Nanobody mutations against a Triparma ubiquitin-like domain

A phenylalanine on a beta strand, the second of an adjacent pair, is the landmark of this site on a ubiquitin-like domain-containing protein from Triparma. Beside the strand lies a helix that runs out into a loop. The binder is a 117-residue nanobody (VHH). All structures here are computed, and every outcome rests on prediction rather than on measured affinity.

Target sequence: MSAAVQPMSIRVKHSTKESSQTFFIPCLRSSSFLSIKQQISEALGQNAITSSPNQSPSNIQLLLKIETGTKELPDLGTISDHMIENDSVMYAAFRKEGGSWEEIGGD

Starting nanobody: QVQLVESGGGLVQAGGSLRLSCAASGIIVNRVRMAWYRQDPGKQRALVARINIGGVLQYDDSVKGRFTISRDNAKNTVHLQMNSLKPEDTAVYYCNAVDRERISEYWGQGTQVTVSS

Structure prediction before any mutation:
């Protein structure tokens, strides 16, 4: 089986002062980061009254920690484009009121 | 009508294990979002673990690596395997289901887990 279709899983950590959680997301090396954000959005669910997502994919930023800080993963990029391995950790930041991103935790 | 019935709670020594079960009727566990929450006295319920239809798993980091949520579709049951238990895991644990087709949320009555040192 080629590497592009081999099943894999990634961990996406979301940490705030109030809580710290990890999503384990099944994916493929060909998966786009937009599709990862969509899976997180679906996992977080939606408001029961309005049917609006509790967190929209456009309000989720995916990040890798690198030696020089953090690197944003663009929506159209893929797991393979960034050479992300099985069981790797990336981070999610949610957009706050006012439009800025959460500061991700230092783990 | 939907019912969620938890079982498997009890008293266990630190370092031990428990397996919680949530038997569902009136819904199909692989067609809804299933979760385990915990409640400490005087606090709101807090998410412990969640499993979505698409297979995404979500854990509070205090239990990641020690607890595992899973479905048994043949028995229409969701489990929480709790290993390496600590006294701070002591709480009432609730099974939760969210049925997006019915736009509804369901809760069990809870099961007590007590971890002694």

Numbering is sequential along each chain and follows no antibody scheme. At the start, the binder's CDR2 and the framework after it lie along the target strand, with backbone hydrogen bonds from L57 to target F24, Y59 to T22 and D61 to S20. Binder V56 sits between strand and helix, while R33 in CDR1 and R100 and I103 in CDR3 reach the helix end and loop. A script chooses the mutations, and each trial is made on the incumbent, the best design so far.

Trial 1. V56L, in CDR2, gives a binder that is, by the model's reckoning, far weaker than the starting design. Valine rests against target F23, I25, Q39 and A43. Leucine reaches the same residues, but the pose shifts, binder N52 comes away from target A43, and binder Q58 loses its hydrogen bond to target Q21. The likely reading is that this largely hydrophobic recess suits a compact side chain and takes the extra carbon only by displacing the nanobody. The starting design remains the incumbent.

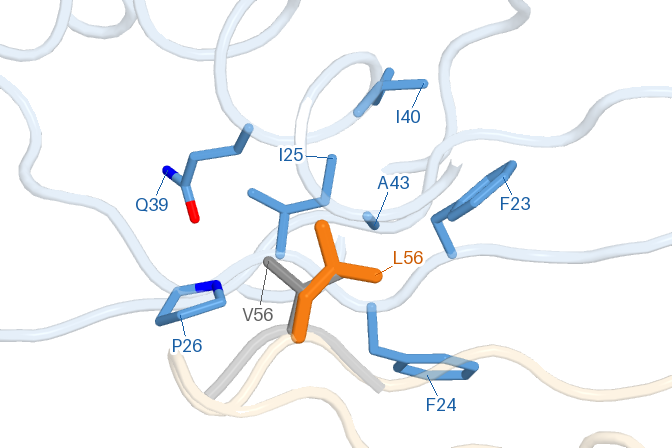
V56L beside target F23, I25, Q39 and A43, with the old side chain in gray, the new one in orange and target residues in blue. The close-ups each come from a single predicted structure, whose polar contacts are dashed; the text counts only contacts that most of the models share.

Trial 2. Y59L, in CDR2, has a predicted outcome of improved engagement with the target. Tyrosine and leucine both make the backbone hydrogen bond to target T22, and both lie against target F24. An aromatic ring is evidently not required to cover that phenylalanine, although the unchanged contacts do not explain why leucine does better. Y59L is carried forward in the new incumbent.

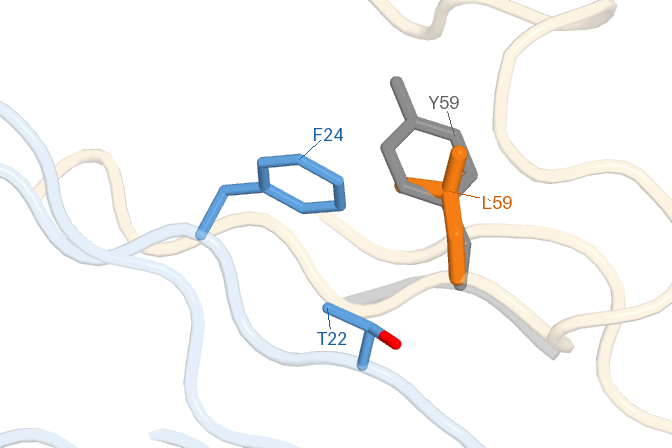
Y59L with target T22 and F24.

Trial 3. Given N52I and G55Q together, both in CDR2, the model expects greatly diminished binding. In the incumbent, N52 leans on target A43 and G55 just grazes target F24 and P26. The double variant cannot be placed reliably, so there are no new contacts to read. A branched hydrophobe replaces a small amide at one position and a long side chain replaces glycine at the other, and this trial cannot apportion the loss between them. Both are dropped.

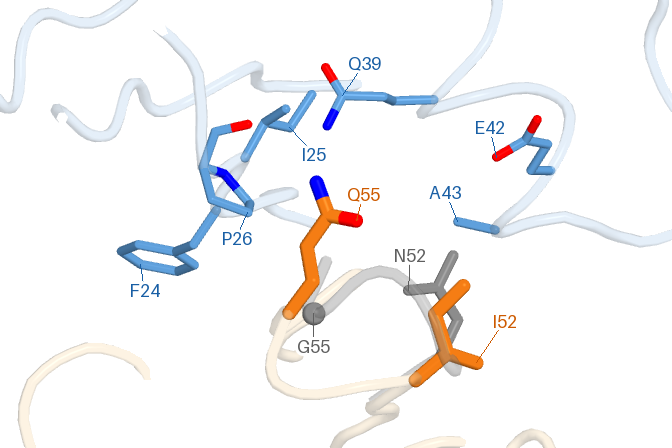
N52I and G55Q laid onto the earlier design's pose, near target F24, P26, Q39 and A43.

Trial 4. The variant with Q58N and L59S, both in CDR2, is predicted to engage the target far less strongly than the incumbent does. Beforehand, Q58 hydrogen-bonds to target Q21 and rests on Q21 and F23, while L59 pairs with the T22 backbone and covers F24. Afterward the nanobody takes a different pose, with N58 bonded to the backbone of target V89 and S59 holding no consistent contact. Shortening both side chains may leave too little to hold CDR2 along the strand, but neither mutation is isolated. The incumbent stands.

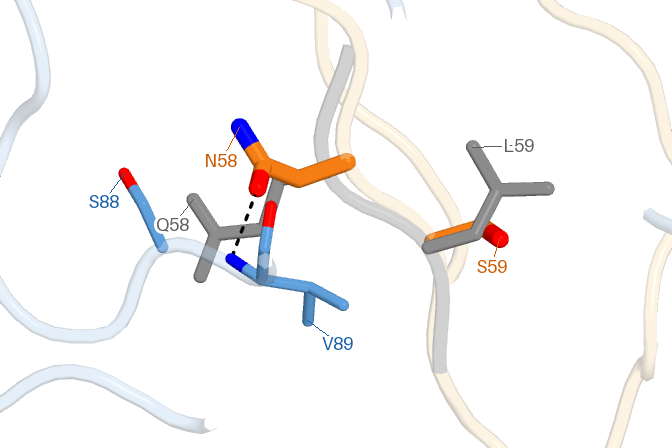
Q58N and L59S near target S88 and V89, with the old binder laid onto the new pose.

Trial 5. R100G, in CDR3, is roughly an affinity-neutral change in the modelled complex. The incumbent's arginine only brushes target E42 and Q46, and glycine makes no lasting contact. An arginine near a glutamate might look valuable, but there is no salt bridge here, and removing the whole side chain costs little. R100 stays.

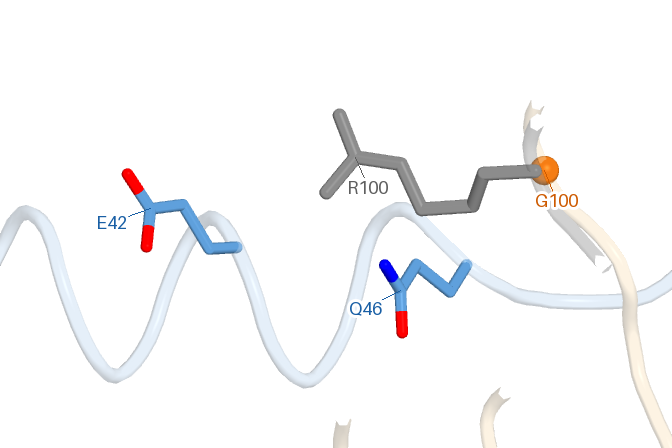
R100G with target E42 and Q46.

Trial 6. According to the prediction, G55K in CDR2 makes the binder much worse at holding the target. Glycine sits at the fringe of target F24 and P26, and with lysine the model finds no dependable arrangement of the complex. Slight contact does not imply spare room: a long, charged side chain may crowd these nonpolar rings, or the CDR2 turn may need backbone angles that glycine adopts most easily. The loss also shows that a large residue here can be enough to produce a result like that of trial 3. G55 stays.

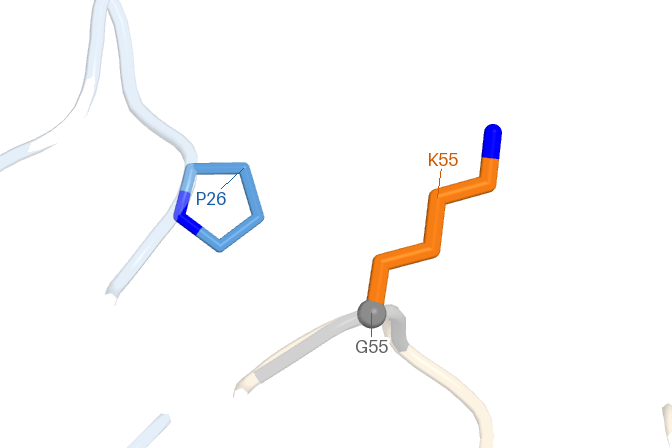
G55K laid onto the earlier design's pose, next to target P26.

Trial 7. G55S yields a weaker binder than the incumbent, as the model reckons it. Serine skims target F24 and P26 much as glycine does. Elsewhere, binder R33 and N52 gain contact with target Q46 and R33 hydrogen-bonds to target N47, while binder K64 loses its hydrogen bond to target T22. The added contacts do not amount to a better design. A plain loss with serine and a large one with lysine fit a tight turn that prefers no side chain at all. The mutation is discarded.

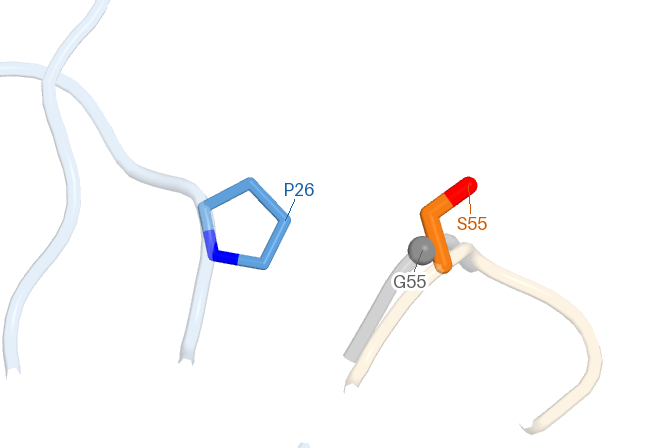
G55S next to target P26.

Trial 8. V56N has a large loss of engagement as its computed outcome. The incumbent's valine nestles against target F23, I25 and A43, whereas the asparagine variant has no trustworthy pose. Asparagine is near valine in size, but its amide needs hydrogen-bond partners that those side chains cannot supply. Taken with trial 1, this suggests that the recess selects for both shape and nonpolar character. V56 is retained.

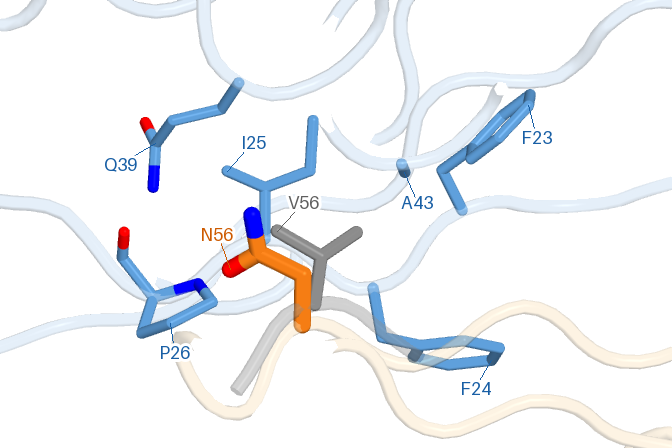
V56N laid onto the earlier design's pose, among target F23, I25, Q39 and A43.

Trial 9. Given Q58E in CDR2, the model expects binding to be sharply diminished. Glutamine hydrogen-bonds to target Q21 and lies across Q21 and F23; with glutamate, the complex is not predicted with confidence. The two side chains have almost the same shape, so the probable cause is chemical: glutamate cannot donate a hydrogen bond, and it brings a negative charge up against an aromatic ring. With the shorter asparagine also part of a large loss in trial 4, both reach and a neutral amide may matter. Q58 is retained.

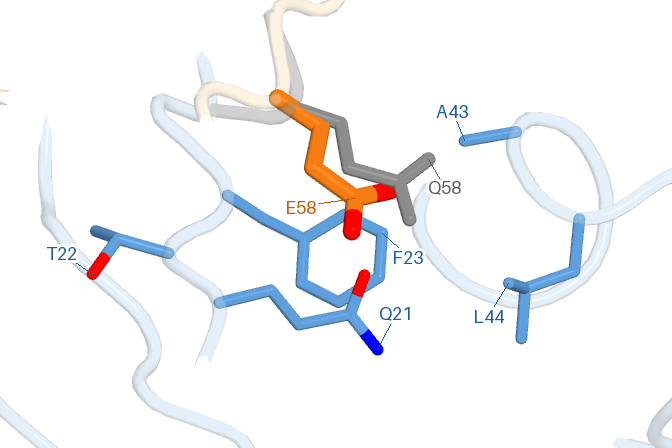
Q58E laid onto the earlier design's pose, near target Q21, T22 and F23.

Trial 10. The V56S variant engages the target much less strongly than the incumbent in the prediction. Valine's contacts with target F23, I25 and A43 give way to a complex too uncertain to interpret. Serine is smaller and polar, and would presumably leave the recess underfilled. Leucine, asparagine and serine have each fared far worse than valine, which again stays.

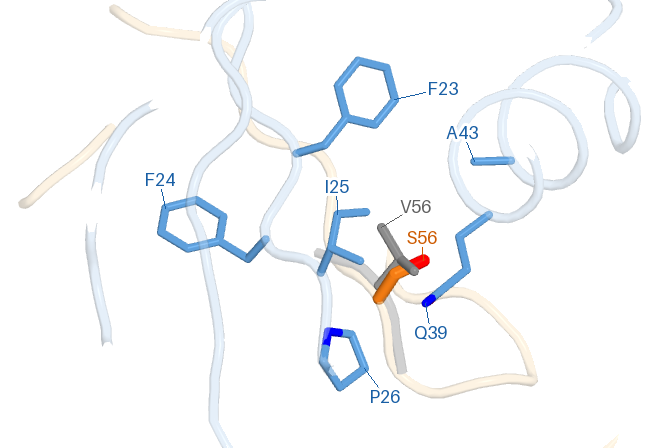
V56S with target F23, I25, Q39 and A43.

Trial 11. G54T, in CDR2, is predicted to be an affinity-reducing change. Glycine makes only glancing contact with target P26, and threonine adds an equally faint touch on target Q39. These contacts do not account for the loss. One possibility is that a beta-branched residue strains the turn that G54 shares with G55. The incumbent is unchanged.

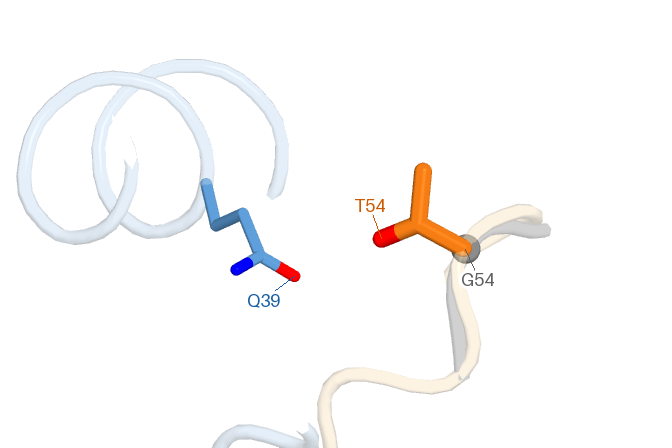
G54T next to target Q39.

Trial 12. According to the model, I103F in CDR3 leaves the binder about as good at holding the target as before. Isoleucine rests on A48 in the target's loop, and the larger phenylalanine finds no stable contact. Since that contact can go with little effect, it appears to be peripheral. The mutation is not adopted.

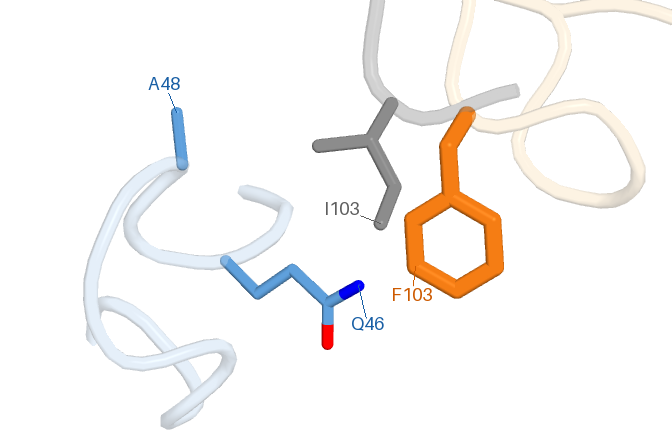
I103F near target Q46 and A48.

Trial 13. L59R makes a stronger binder than the incumbent, by the model's reckoning. Arginine keeps the backbone hydrogen bond to target T22 and still lies against F24, though it brings a positive charge close to target R11. Binder K64 loses its contacts with target T22 and its own like-charge approach to target K13. Toward the helix, binder R33 and N52 gain contact with target Q46, and binder R50 with N47. Arginine's long aliphatic stem can plausibly cover F24 as leucine and tyrosine do, and the gain may come from the wider resettling despite the nearby charge. L59R is carried forward.

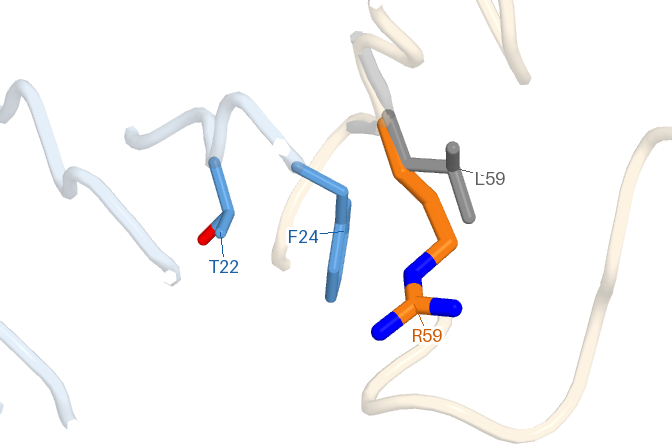
L59R with target T22 and F24.

Trial 14. N52Y in CDR2 and V98I in CDR3 together have improved engagement as their predicted outcome. N52 touches target A43 and Q46; tyrosine keeps both and extends to N47, lying against it and forming a hydrogen bond. At position 98, valine's contacts with target A48 and I49 become isoleucine's with N47 and I49. Binder D60 also gains contact and a hydrogen bond with target Q21, while binder Q58 gives up a hydrogen bond it makes to N47 in the incumbent. A broad ring with a polar tip seems suited to the amide-rich helix end, but the credit cannot be divided between the mutations. Both enter the new incumbent.

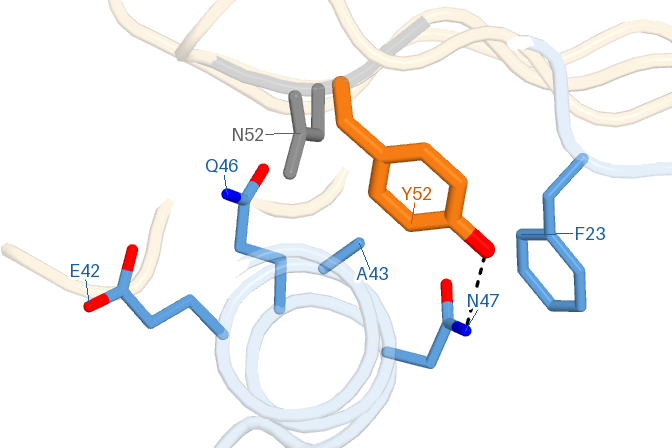
N52Y with target A43, Q46 and N47.

Trial 15. Given E105G in CDR3, the model expects essentially unaltered binding. Glutamate and glycine alike have only marginal contact with target I49. The acidic side chain seems to contribute little at this edge of the interface. E105 stays.

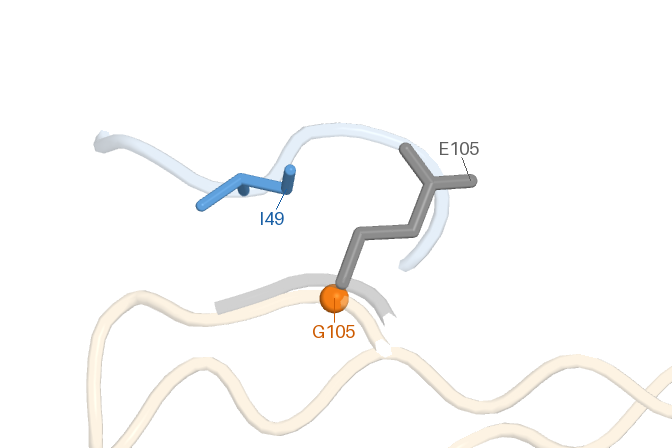
E105G near target I49.

Trial 16. The S104G variant, also in CDR3, is computed to engage the target about as strongly as the incumbent does. Serine scarcely reaches target I49, and the same holds for glycine, so losing the hydroxyl removes no substantial contact. S104 stays.

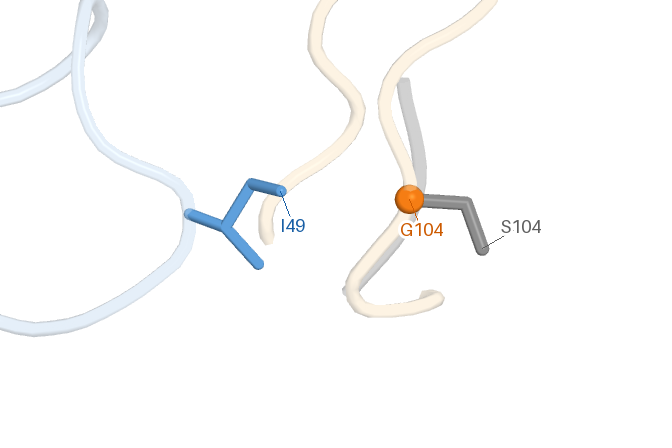
S104G near target I49.

The best design overall is the one from trial 14, carrying N52Y, Y59R (by way of leucine) and V98I. It is predicted to bind far better than the starting nanobody, and its interface is modelled with confidence.

Final nanobody: QVQLVESGGGLVQAGGSLRLSCAASGIIVNRVRMAWYRQDPGKQRALVARIYIGGVLQRDDSVKGRFTISRDNAKNTVHLQMNSLKPEDTAVYYCNAIDRERISEYWGQGTQVTVSS

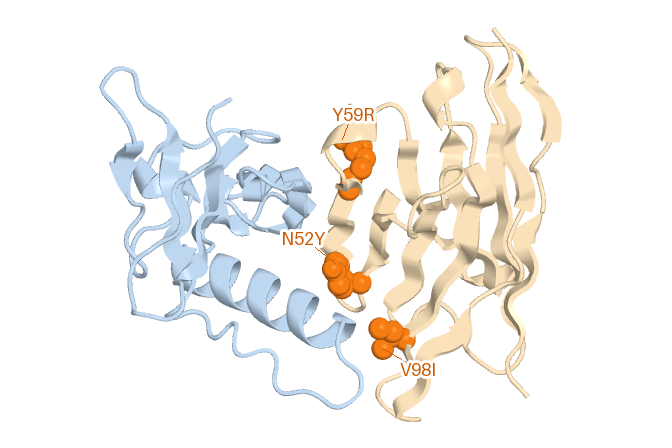
The whole final complex, with the target in pale blue, the binder in pale orange and the side chains that differ from the start as orange spheres.

What the predictions favor against this target is, first, a binder strand paired with the target's, through backbone hydrogen bonds from L57 to F24, R59 to T22 and D61 to S20. Along it they favor a compact, hydrophobic valine at binder position 56 against target F23, I25 and A43, and a neutral glutamine at 58 reaching target Q21 and F23. Position 59 suits a side chain able to cover target F24, with arginine ahead of leucine and leucine ahead of tyrosine. In the final model, binder D60 hydrogen-bonds to target Q21 and D61 forms a salt bridge with target K13, though no trial tests either position.

At the helix end and loop, the predictions favor the pair of Y52 and I98, which between them cover target A43, Q46, N47 and I49, with binder R33, R50 and I53 alongside. The single mutations tried at binder positions 100, 103, 104 and 105 make little difference. The changes to avoid, on these predictions, are replacing glycine at 54 or 55, putting a larger or polar residue at 56, introducing a negative charge at 58, and shortening 58 and 59 together.